The starting design is a 74-residue helical minibinder that lays its first helix across a DUF6630 domain-containing protein from Streptococcus, with its second helix adding support.

Target: MNQTAKEEYTRIVRLLTEDSSIYDAIENCLESPWSYFEENIDRYDERGIDEDETEETIIWLGIADELIDANEAVELDWNPELEDFSYFMKSLAEKKNLQMEDDWFDEEDTITNWCSMLDRKWETEGFCVGGIDIDSDSYVLFICEVETLKELTKWSNRIDQRIDHAKNL

Starting binder: HPLRRAANKVLRRLREAIEALKRRGSDPGVIAYAERALEELREYVDLGVPDEELARAISGYDSAASALEEYLRQ

A model of the two together, with the target as the first chain:
Amino acid sequence: MNQTAKEEYTRIVRLLTEDSSIYDAIENCLESPWSYFEENIDRYDERGIDEDETEETIIWLGIADELIDANEAVELDWNPELEDFSYFMKSLAEKKNLQMEDDWFDEEDTITNWCSMLDRKWETEGFCVGGIDIDSDSYVLFICEVETLKELTKWSNRIDQRIDHAKNL
Amino acid sequence: HPLRRAANKVLRRLREAIEALKRRGSDPGVIAYAERALEELREYVDLGVPDEELARAISGYDSAASALEEYLRQ
């Protein structure tokens, strides 16, 4: 992977988290993607990823998995029950000192509409729900500042990856 | 495993189609068709069916995703 691409992935990681352990893990992944793959084989096996994949896929999934493992993102099925959505998102929201009330949501609504409701409720706080597109049917969700998400959308697009408002996924 | 990646790409398209169909208030039968397609393909992947069977499923659900995407363009 060329140096410019490594710099773009590094910028994205620094926008996603302040955790230096994640910085170190992803720096190692960027330098040696297949060594990172072997060290984390169980994560990749669970996703059905093997040595036929691209380095870009290994790196992108590595970023998502480091965030999930550190409880800075959550991965939900495409059709979660509201109870599960609320439980996991409350865990993320507490880390940002954001309030969540169960009566904000219509149980019959979609996950993207639930995420849109969070964006509306947190607008005055300057926070929103982002999603990391891992090219699958699950949602990888995180909470960040609106201005940070604008940067993440811009920089992920430059490397042919997608981070966007979760409501737009 | 290349087939699992290919399947996941089709699953992403089905997820997005379902969201778009629901957002515009599409016919419940079309929504149910899309949801069933996603559930069935996910099951093929999760059960670890033989590659030949998975490849056939991917081809069929790729076609379903394309039909739904065409429906959404109208």

The site is acidic and rich in loops. Binder R5 forms a salt bridge with target E53, binder K9 and R12 with D135, and binder R42 with D137. Binder R15, I18, E35, L38 and E39 gather around the target's W78. All structures and outcomes here are computed predictions, with nothing measured in a lab. Mutations always refer to the binder.

## Histidine at 8

What does N8H+E16D+R42L do? The predicted effect is strongly negative. H8 gains a hydrogen bond to target D137, but L42 cannot keep the salt bridge there, and the shorter D16 loses its pairing with target R162. Binder R5 also leaves target E53. These lost charge pairs may outweigh the new contacts.

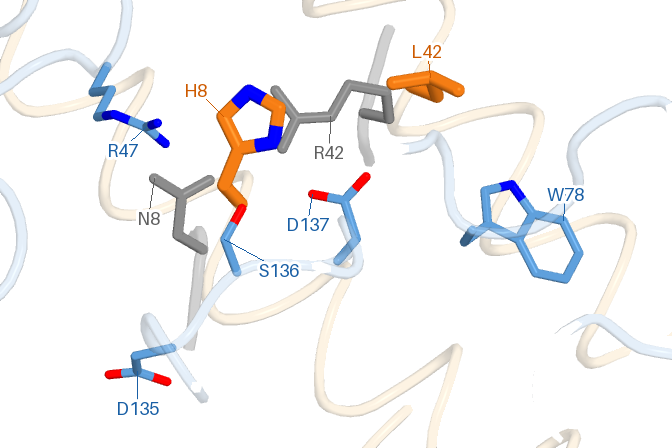
N8H and R42L near target W78, S136 and D137, with old side chains gray, new ones orange and target residues blue. The close-ups each come from a single predicted structure, whose polar contacts are dashed; the text follows the consensus of the predictions, so the two can differ.

## Trading basic residues

How does H1Y+K9R+R15K fare? It is predicted to bind much more weakly. Y1 loses the hydrogen bonds to target G48 and D50, while R9 keeps the D135 salt bridge. K15 still lies against target W78, D137 and Y139, but no longer bonds to the S136 and S138 backbone. Arginine's broad, multi-donor tip may matter here beyond its charge.

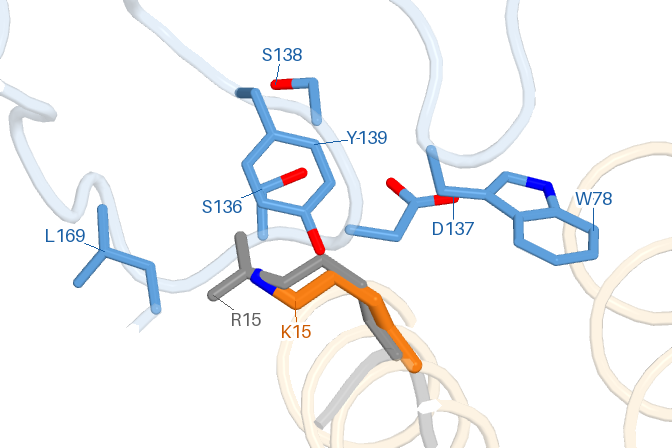
R15K beside target W78, S136, S138 and Y139.

## Early in helix 1

Does H1V+R5K+L11F help? It ranks far worse, with no reliable placement on the target. R5K keeps the charge facing target E53, whereas F11 brings a bulky ring to where leucine met D137. Crowding is possible, but unconfirmed.

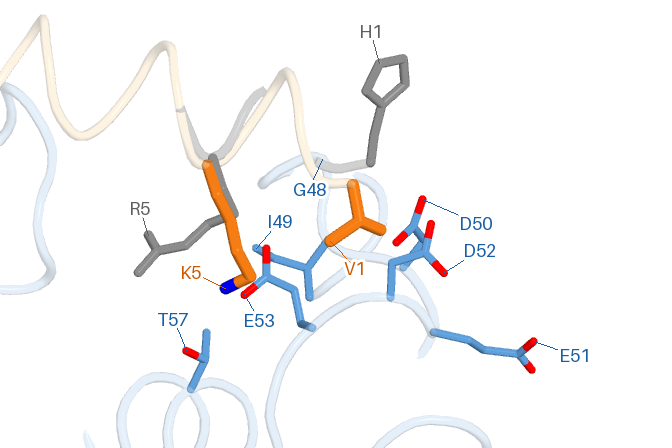
R5K and H1V overlaid on the starting pose near target G48, D50 and E53.

## Changing three charges

What follows from R12E+E19A+E39L? The design badly underperforms in silico and sits differently, with none of the new residues in steady contact. E12 reverses the charge that paired with target D135, plausibly causing repulsion. The hydrogen bonds from binder 19 to target T110 and T112 also disappear.

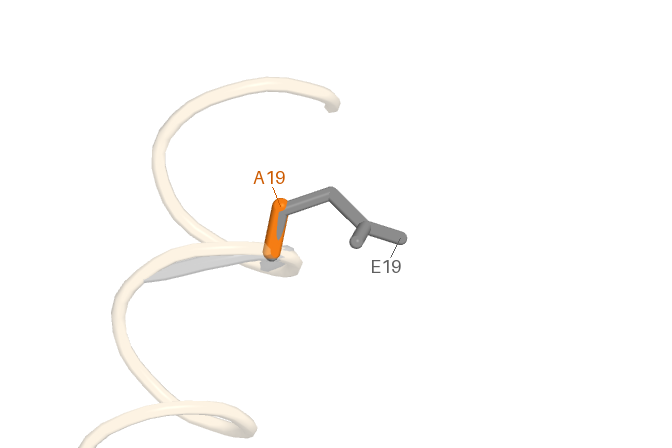
E19A with the old binder overlaid on the variant's pose, and no target residue near enough to draw.

## Around the tryptophan

What about R15K+E35G+L38A? Predicted binding is far weaker, and the pose is uncertain. All three original residues touched target W78. Glycine and alanine offer its ring little surface, and glycine may also loosen helix 2.

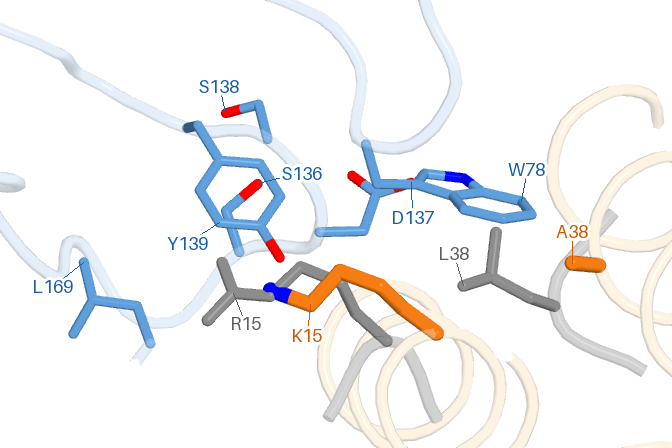
R15K and L38A near target W78, D137 and Y139.

## Along one helical face

Where does N8Y+R15V+E19S land? Far below the running best, without a dependable pose. Y8 adds bulk beside target S136, while V15 and S19 are probably too short to reach their predecessors' hydrogen-bond partners.

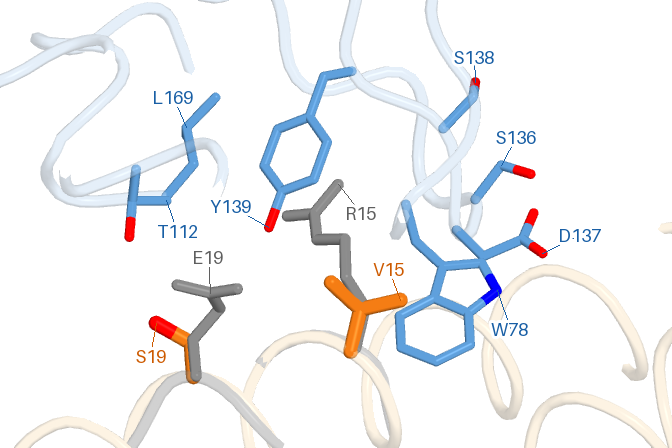
R15V and E19S overlaid on the starting pose near target W78, T112 and Y139.

## Tyrosine at 12

How does L11V+R12Y+E35L compare? Its predicted effect is sharply negative, leaving no trustworthy complex. Tyrosine cannot supply R12's salt bridge to target D135, and valine shortens the side chain facing D137. Either could contribute, and L35's role is unknown.

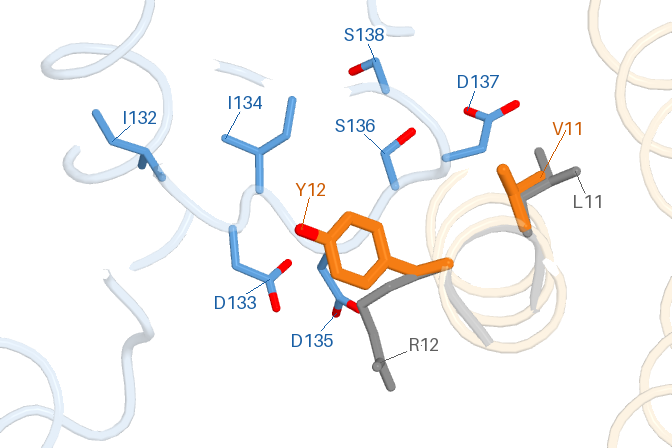
R12Y and L11V overlaid on the starting pose near target D133, D135 and D137.

## Reworking helix 2

What happens with E35Q+L38R+R42L? The design ranks much worse and finds no convincing position. It removes the arginine paired with target D137 and puts one where leucine rested on W78. Similar ingredients in different places may not serve the same purpose.

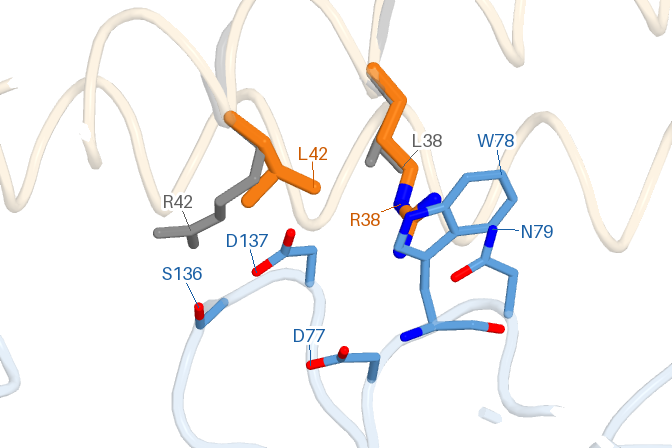
R42L and L38R overlaid on the starting pose near target W78, N79 and D137.

## Two aromatic rings

Does the target favor R15Y+I18F+L38V? This design heavily underperforms in silico, and its placement is unresolved. Every mutation alters a neighbor of target W78. Aromatic rings can stack, but these may fit poorly, and Y15 gives up the positive charge near target D137.

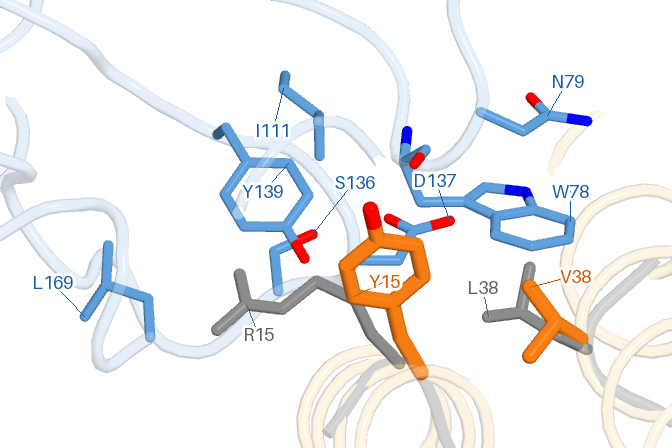
R15Y and L38V overlaid on the starting pose near target W78, D137 and Y139.

## Both ends of helix 1

What comes of P2Y+E19G+K22T? It is predicted to bind more weakly. Y2 loses proline's contact with target D52, and G19 only grazes T112, without glutamate's hydrogen bonds. Binder T22 still meets target T110. Binder R15 gains a salt bridge to target D133 but leaves W78, possibly a poor exchange.

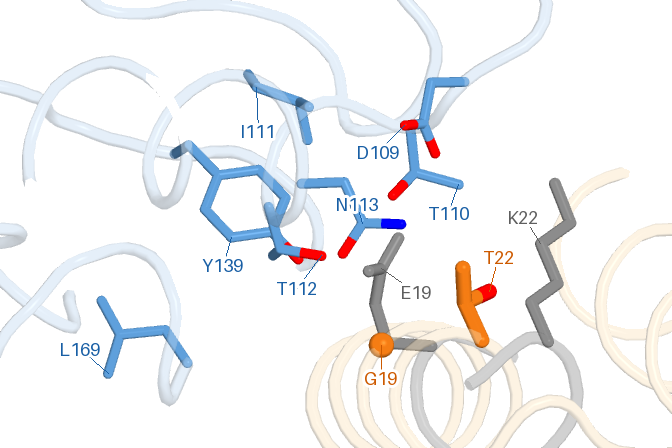
E19G and K22T near target T110 and T112.

## Aspartate and two arginines

How about H1D+K9R+E19R? It outperforms the start in silico and becomes the running best. D1 retains a backbone hydrogen bond to target D50, and R9 keeps the D135 salt bridge. R19 leaves target T110 but stays against T112 and reaches N168 and L169, bonding to their backbone. Binder R15 now touches L169 too. The longer reach at 19 is a plausible explanation, though it is not tested alone.

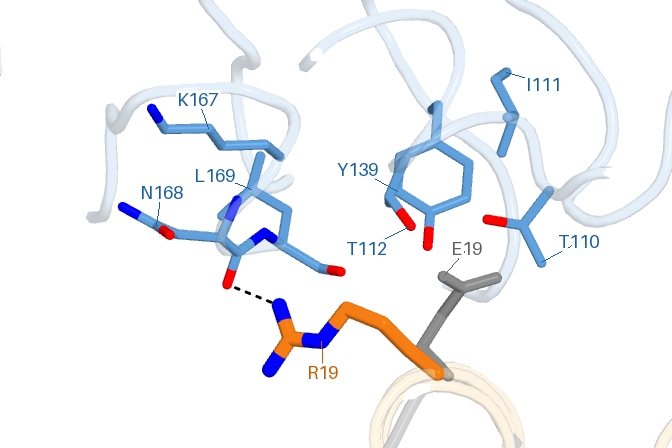
E19R near target T112, N168 and L169.

## Serine and two lysines

What does D1S+R5K+R12K change? The predicted effect is neutral, so the running best stays. S1 makes backbone hydrogen bonds with target D50 and D52, K5 keeps the E53 salt bridge, and K12 pairs with D133 as well as D135. Either basic residue seems to serve at 5 and 12.

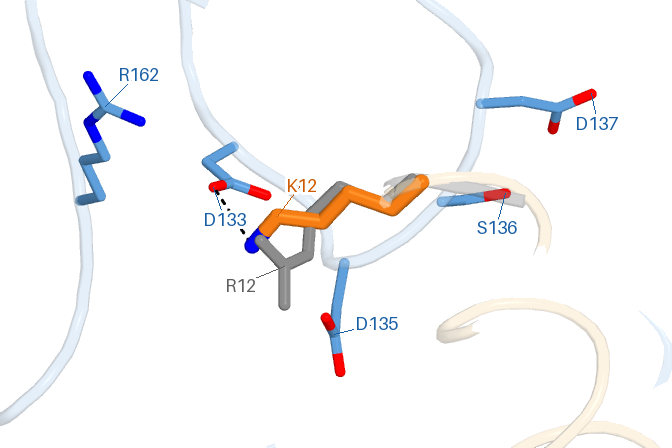
R12K beside target D133, D135 and R162.

## Glutamates at the tip

How does D1E+P2E+E39F turn out? Much weaker binding is predicted, with no settled pose. E2 puts a negative charge where proline touched target D52, in an already acidic loop, so repulsion is plausible. F39 replaces a residue that only brushed target W78 and N79.

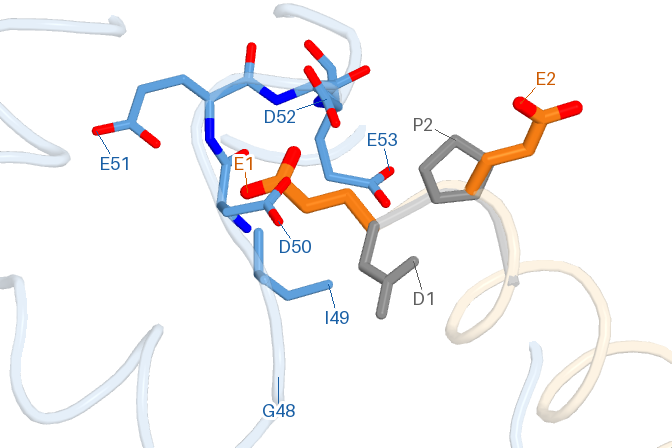
D1E and P2E overlaid on the running best's pose near target D50, D52 and E53.

## Swapping polar and nonpolar

Does L11K+R19F+L38E suit the site? It ranks far worse and cannot be placed reliably. F19 lacks arginine's hydrogen-bond donors, and E38 puts charge against target W78. K11 could in principle pair with target D137, but losing both leucines may disturb packing.

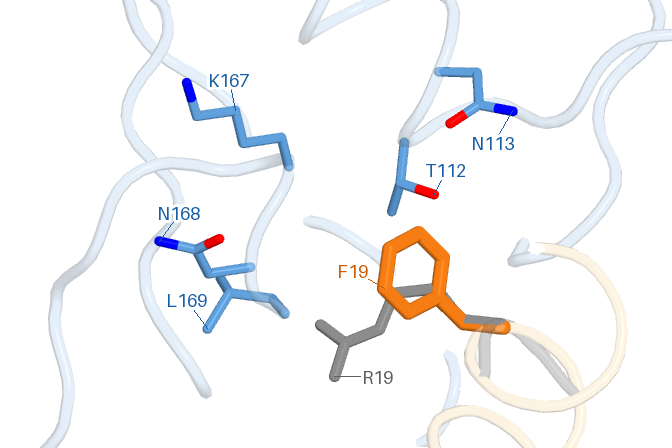
R19F overlaid on the running best's pose near target T112, N168 and L169.

## Valine at 35

And R9K+K22E+E35V? It is predicted to bind more tightly and becomes the running best. The restored K9 keeps the target D135 salt bridge, E22 scarcely meets T110, and V35 gives W78 a nonpolar neighbor. Binder R19 trades its bonds to target N168 and L169 for one to W78's backbone, while binder R5 adds a D135 salt bridge and D1 bonds to G48. The gain may come from this rearrangement as much as from any one mutation.

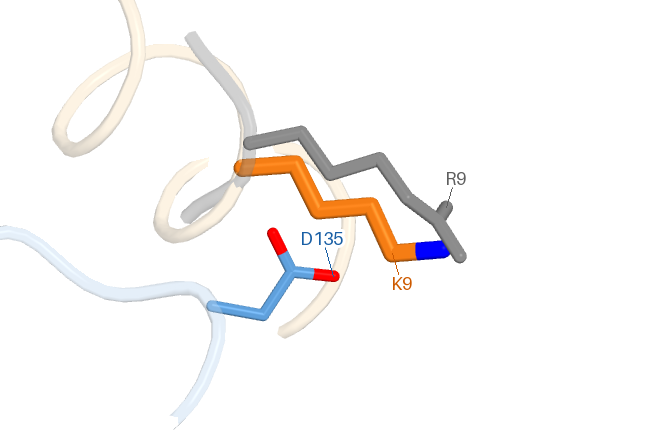
R9K beside target D135.

## Tryptophan at 15

What is the effect of L11N+R15W+E16D? The prediction is strongly negative, with no credible pose. W15 cannot reproduce arginine's charge and probably disrupts its hydrogen bonds to target S138 and Y139. N11 replaces a nonpolar contact with target D137, and D16 may again fall short of R162.

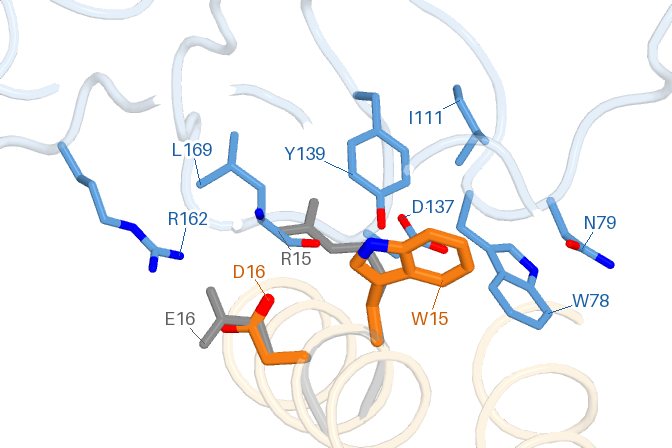
R15W and E16D overlaid on the running best's pose near target W78, Y139 and R162.

The best design overall is the start with H1D+E19R+K22E+E35V, and its interface is predicted with confidence.

Final binder: DPLRRAANKVLRRLREAIRALERRGSDPGVIAYAVRALEELREYVDLGVPDEELARAISGYDSAASALEEYLRQ

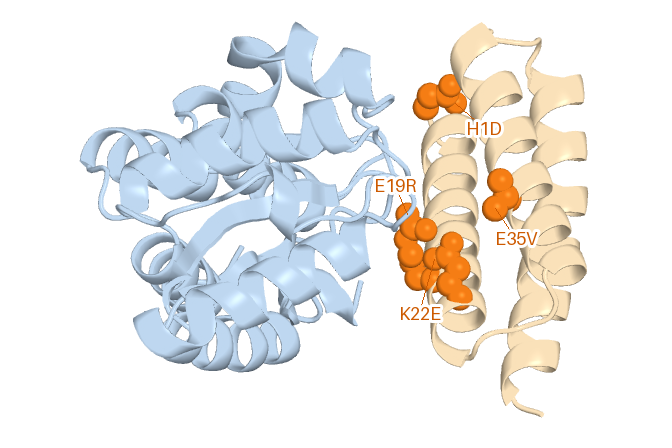
The final complex, with the target pale blue, the binder pale orange and changed side chains as orange spheres.

The predictions favor positive charge facing the target's acidic loops: lysine or arginine at binder 5, 9 and 12 for target E53 and D135, and R42 for D137. They favor arginine at binder 15 and 19, reaching target W78 and Y139, and E16 opposite target R162. Around target W78, they favor the aliphatic I18, V35 and L38, with binder L11 resting against target D137.

They discourage replacing binder R15, L11, L38 or R42, shortening E16, and putting acid at 2 or 12. Every design doing so ranks far worse, although each carries other mutations, so these cautions remain inferences.